# Editing an antibody Fv against a Bacteroidota nucleotidyl transferase domain protein

The target is a polymerase nucleotidyl transferase domain-containing protein from Bacteroidota: MLSKPEILNKLKSCKTELLKFGVTKIGLFGSMKRGDSNVKSDIDILIDFDSENETYDNYINTCFFLESLFKNTKLDIVSVNGLSPFIGLYIIKEVEYA

The starting Fv, which is the first working design: VH: QVQLVQSGAEVKKPGSSVKVSCKASGYTFTDDAVSWVRQAPGQGLEYLGIIQPLFGSINYNEKFKGRVTITADKSTSTAYMELSSLRSEDTAVYYCARAYYDDEDGSLKIAVWGQGTMVTVSS VL: DVVMTQSPLSLPVTLGQPASISCRSSQSVVDEFGKERLYWFQQRPGQSPRRLIYEASNRSSGVPDRFSGSGSGTDFTLKISRVEAEDVGVYYCMQQNDKSVTFGQGTKLEIK

The site centers on target residues V80 to K93, a largely helical stretch exposing nonpolar P85, F86, L89 and I92. Binder residues are marked VH or VL and numbered sequentially along each chain, not by an antibody scheme. All structures and outcomes here are computed predictions, not laboratory measurements.

## 1. VH A33->G and S57->L

Q: Are these edits neutral for binding?

A: No, they are predicted to be beneficial. In CDR-H2, VH L57 trades serine's hydrogen bond to the target L83 backbone for packing against target L83 and P85, a surface that plausibly suits leucine. VH G33 grazes target L89 instead of P85, and VH D32 gains a salt bridge to target K93. Both edits carry forward, their separate contributions unknown.

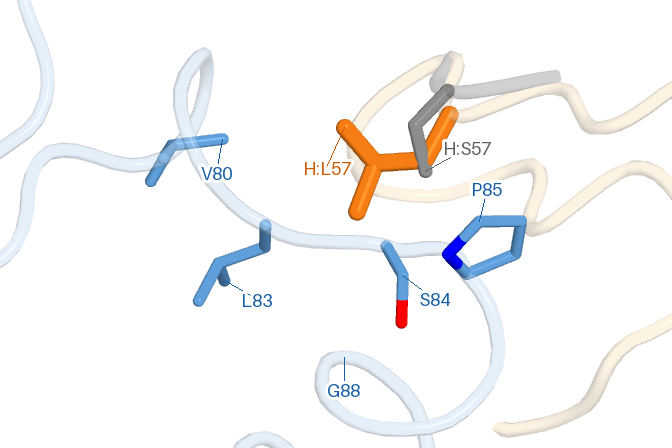
VH S57->L near target L83 and P85, with the old side chain gray (overlaid on the new pose), the new one orange and target residues blue. Here and below, any dashes link polar atoms that lie close in one sampled model; the text counts only contacts that most of the models share.

## 2. VH L57->E and I58->V

Q: Is this mutant a poorer binder than the working design?

A: Yes, it is predicted to be far poorer, with no reliable pose. VH L57 rests on target L83 and P85, while VH I58 only brushes P85. Placing a charge against that nonpolar patch may be costly.

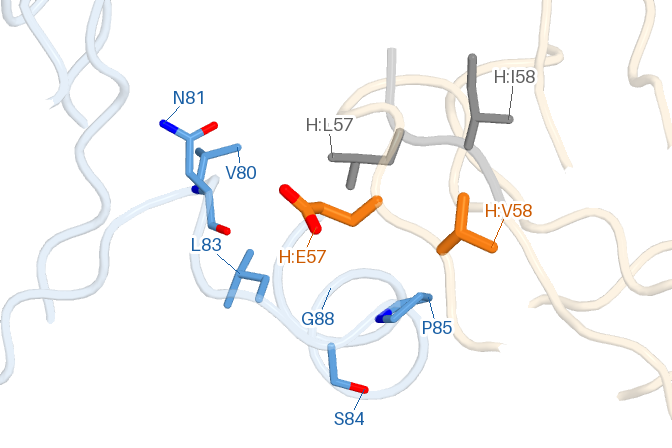
VH L57->E and I58->V near target L83, S84 and P85.

## 3. VH N59->L and D105->E

Q: This mutant binds better than the working design: agree or disagree?

A: Agree, it is predicted to bind better. VH N59 touches target P85 and F86; leucine keeps only P85 but may match its nonpolar ring better. VH position 105, in CDR-H3, has no steady contact before or after. VL D98 gains packing on target I87, while the VH D32 salt bridge disappears. Both edits are kept.

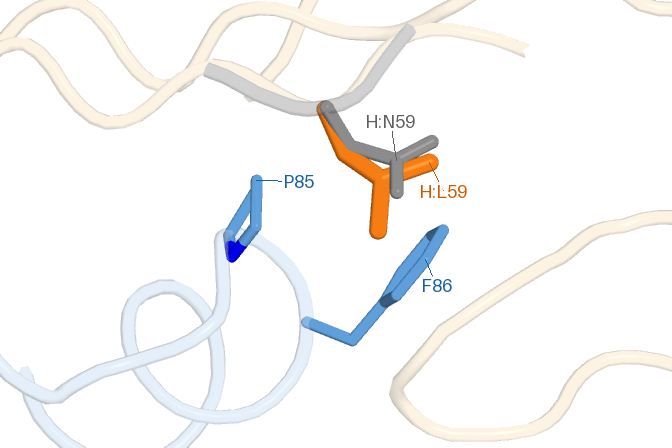
VH N59->L beside target P85 and F86.

## 4. VH L54->Y and Y101->D

Q: How does this mutant compare with the working design?

A: It is predicted to underperform. VH Y54 retains packing on target I92 and adds a hydrogen bond to target K25. In CDR-H3, however, VH D101 loses tyrosine's contacts with target L89 and Y90, which probably outweighs the gain.

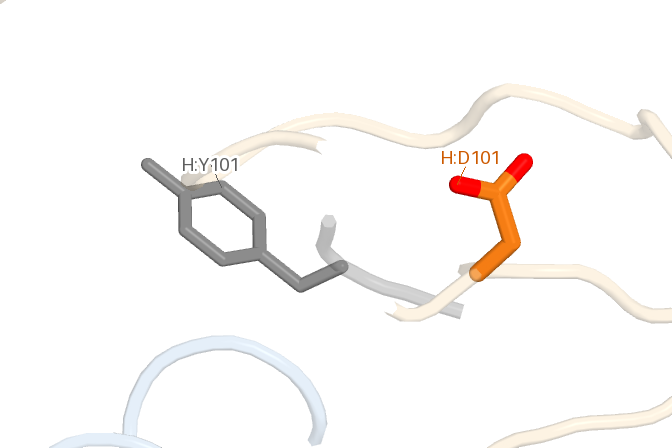
VH Y101->D, with the old binder overlaid on the new pose and no target residue close enough to draw.

## 5. VH F55->I and VL V101->F

Q: Is this pair neutral for binding?

A: No, it is predicted to be highly detrimental, leaving no dependable pose. VH F55 lies against target V80, L83, G88 and I92, and VL V101 meets target F86. Isoleucine may underfill the first site, or phenylalanine may crowd the second.

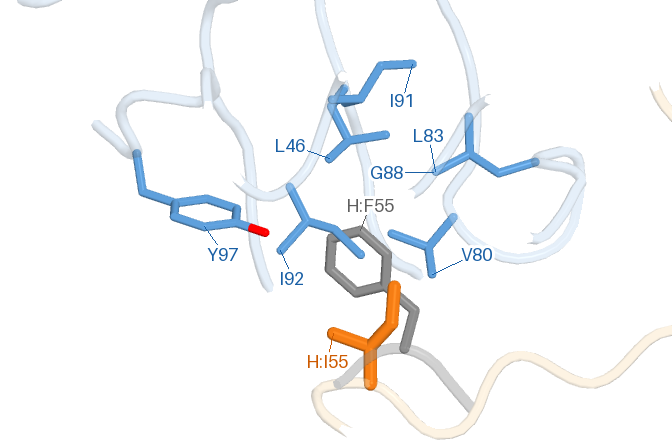
VH F55->I among target V80, L83, G88 and I92.

## 6. VH D31->E, L57->F and L108->F

Q: Do these edits make a poorer binder?

A: Yes, a much poorer one in the prediction. In the working design, VH D31 skims target L89 and I92, VH L57 covers target L83 and P85, and VH L108 meets target F86. The larger rings may not fit, but the mutant's pose is too uncertain to tell.

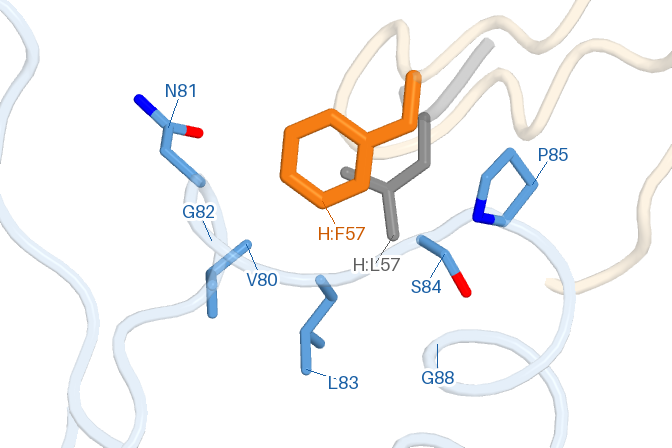
VH L57->F near target V80, L83 and P85.

## 7. VH I58->V, A99->V and Y100->T

Q: These edits improve binding: agree or disagree?

A: Disagree; predicted binding is about equal. VH V99 turns a glancing contact with target L89 into packing, VH T100 loses tyrosine's faint touch there, and VH V58 still grazes target P85. VH F55 also loses target L83, so gains and losses may cancel. The working design stays.

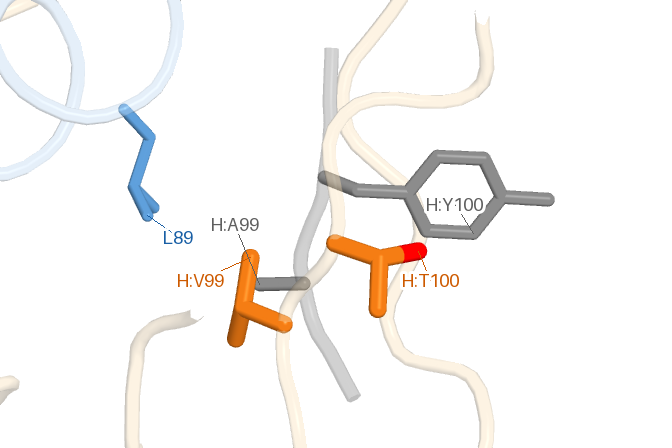
VH A99->V and Y100->T beside target L89.

## 8. VH I50->M, VH Y101->D and VL V101->Y

Q: How do these edits affect the binder?

A: It is expected to underperform badly, and no trustworthy pose emerges. All the replaced residues make contacts: VH I50 with target P85 and F86, VH Y101 with target L89 and Y90, and VL V101 with target F86. Crowding around F86 and lost aromatic packing are both plausible causes.

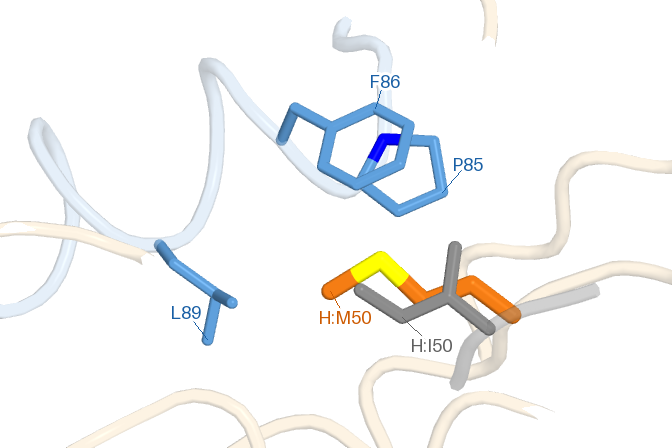
VH I50->M near target P85, F86 and L89.

## 9. VH T30->S, L57->S and A99->E

Q: Is this combination neutral for binding?

A: No, it is computed to be strongly detrimental. The pose shifts, VH S30 loses a faint contact with target I92, and VH S57 keeps target P85 but loses L83. VH E99 presses on target F86, where alanine only grazes L89; a carboxylate probably suits those nonpolar surroundings poorly.

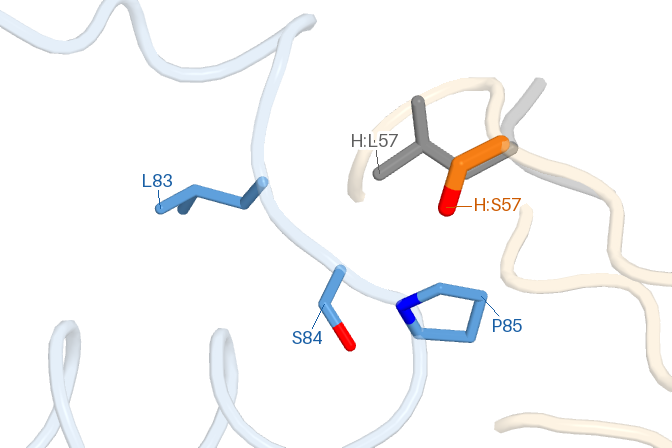
VH L57->S near target L83, S84 and P85, with the old binder overlaid on the new pose.

## 10. VH L57->S and Y101->E

Q: Is this mutant a poorer binder than the working design?

A: Yes, predicted binding is far poorer, and the pose is unresolved. The edits remove the leucine covering target L83 and P85 and the ring against target L89 and Y90. Polar replacements probably cannot supply that packing.

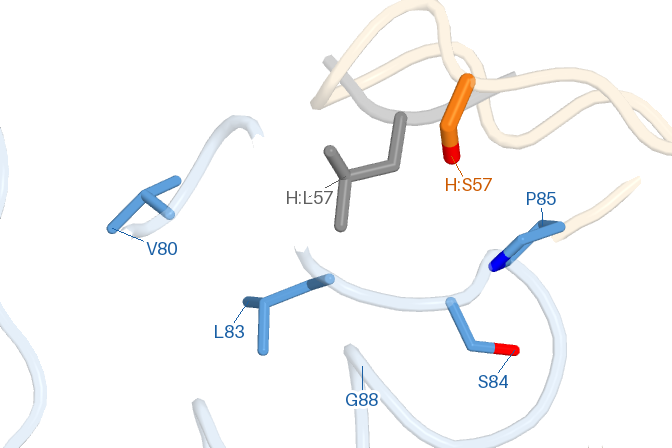
VH L57->S near target V80, L83 and P85.

## 11. VH G33->M, I58->D and D103->I

Q: This mutant is the better binder: agree or disagree?

A: Disagree; it is predicted to bind far worse and cannot be placed confidently. The original residues only brush target L89, P85 and K93, respectively, so lost contacts do not explain the result.

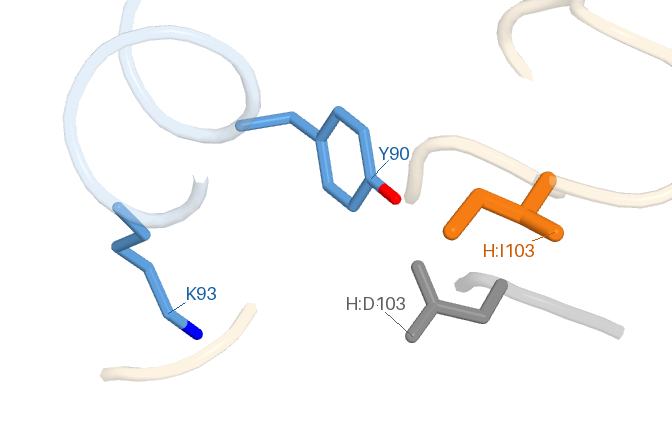
VH D103->I near target Y90 and K93.

## 12. VH L57->S, L59->N and K109->Y

Q: How does this mutant fare against the working design?

A: It is predicted to underperform. VH S57 regains its hydrogen bond to the target L83 backbone, and VH N59 meets target F86 instead of P85. VH position 109 has no steady contact either way. The restored polar residues seem a poor exchange for leucines around target P85.

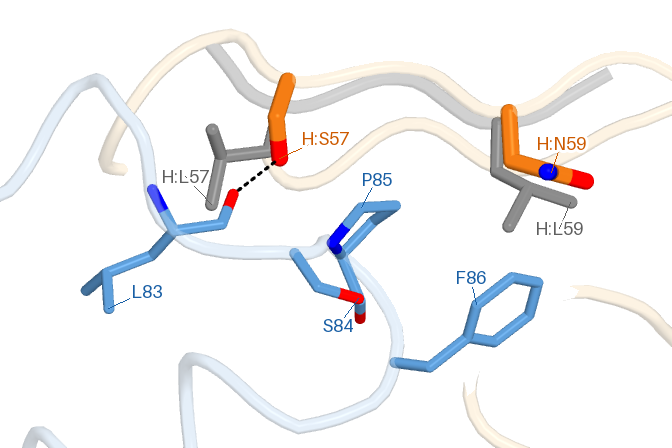
VH L57->S and L59->N near target L83, P85 and F86, with the old binder overlaid on the new pose.

## 13. VH L57->S, I58->E and Y100->D

Q: Are these changes neutral for binding?

A: No, they are predicted to be very harmful. VH S57 swaps packing for a hydrogen bond to the target L83 backbone, VH E58 still grazes target P85, and VH D100 loses a light touch on target L89. The pose shifts, and VH Q52, L54 and F55 all lose target I92, which may explain the drop.

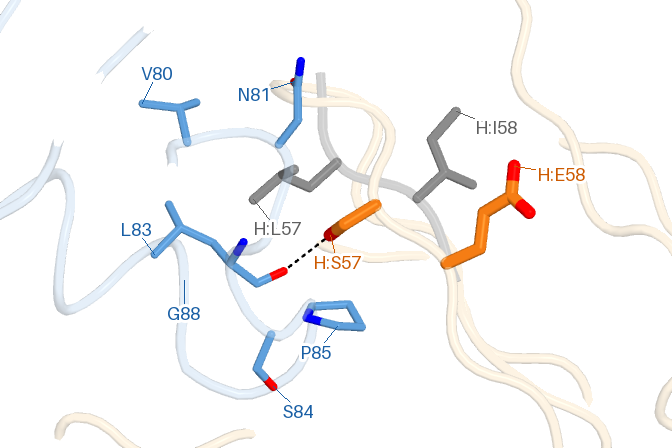
VH L57->S and I58->E near target L83, S84 and P85.

## 14. VH T30->S, I58->A and A99->I

Q: Is this mutant a poorer binder?

A: No, it is predicted to be a better one. In CDR-H3, VH I99 packs against target F86 and L89, plausibly filling space that alanine leaves empty, and VH L108 gains target L89 and Y90. VH S30 loses its slight contact with target I92, while VH A58 still skims target P85. No edit is isolated, and all three carry forward.

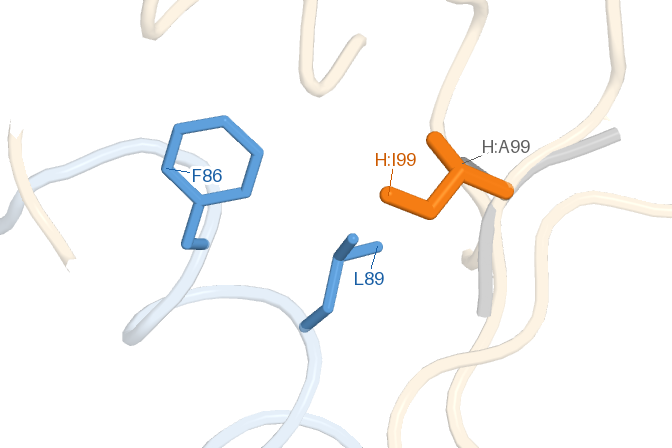
VH A99->I beside target F86 and L89.

## 15. VH L57->R, VL R37->E and VL N97->S

Q: This mutant outbinds the working design: agree or disagree?

A: Disagree; it is predicted to bind worse. VH R57 hydrogen-bonds to the backbone of target N81 and L83 but gives up leucine's packing on L83 and P85. VL E37 removes a positive charge near target R34 without forming a steady contact. VL S97 still grazes target F86, which VL Q96 loses. The lost packing seems to outweigh the polar gains.

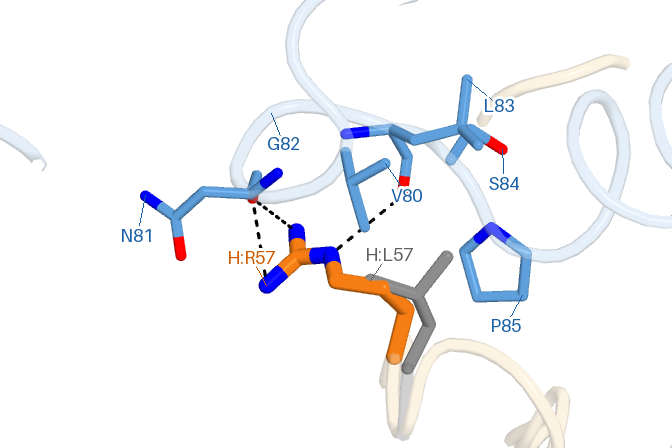
VH L57->R near target N81, L83 and P85.

## The resulting design

Mutant 14 is the best overall, predicted to bind far better than the start, with moderate confidence in its interface. It carries VH T30->S, A33->G, S57->L, I58->A, N59->L, A99->I and D105->E.

Its sequence: VH: QVQLVQSGAEVKKPGSSVKVSCKASGYTFSDDGVSWVRQAPGQGLEYLGIIQPLFGLALYNEKFKGRVTITADKSTSTAYMELSSLRSEDTAVYYCARIYYDDEEGSLKIAVWGQGTMVTVSS VL: DVVMTQSPLSLPVTLGQPASISCRSSQSVVDEFGKERLYWFQQRPGQSPRRLIYEASNRSSGVPDRFSGSGSGTDFTLKISRVEAEDVGVYYCMQQNDKSVTFGQGTKLEIK

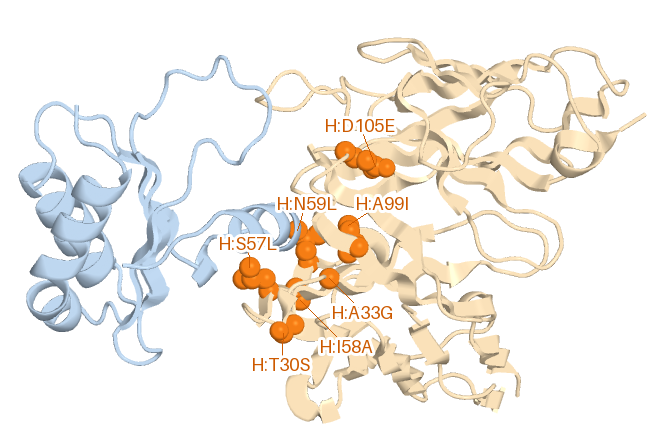
The final complex, with the target pale blue, the binder pale orange and side chains that differ from the start as orange spheres.

The predictions favor well-fitted nonpolar cover over target L83, P85, F86, L89 and I92. That means leucines at VH 57 and 59 around target P85, phenylalanine at VH 55, isoleucine at VH 99, and tyrosine at VH 101 against target Y90. Around target F86, they favor keeping aliphatic VH I50, VH L108 and VL V101.

They disfavor acidic residues at VH 99 or 101, aromatic bulk at VH 57, VH 108 or VL 101, and polar replacements for VH L57, even those that add hydrogen bonds. Because every mutant combines edits, these preferences for individual positions remain inferences.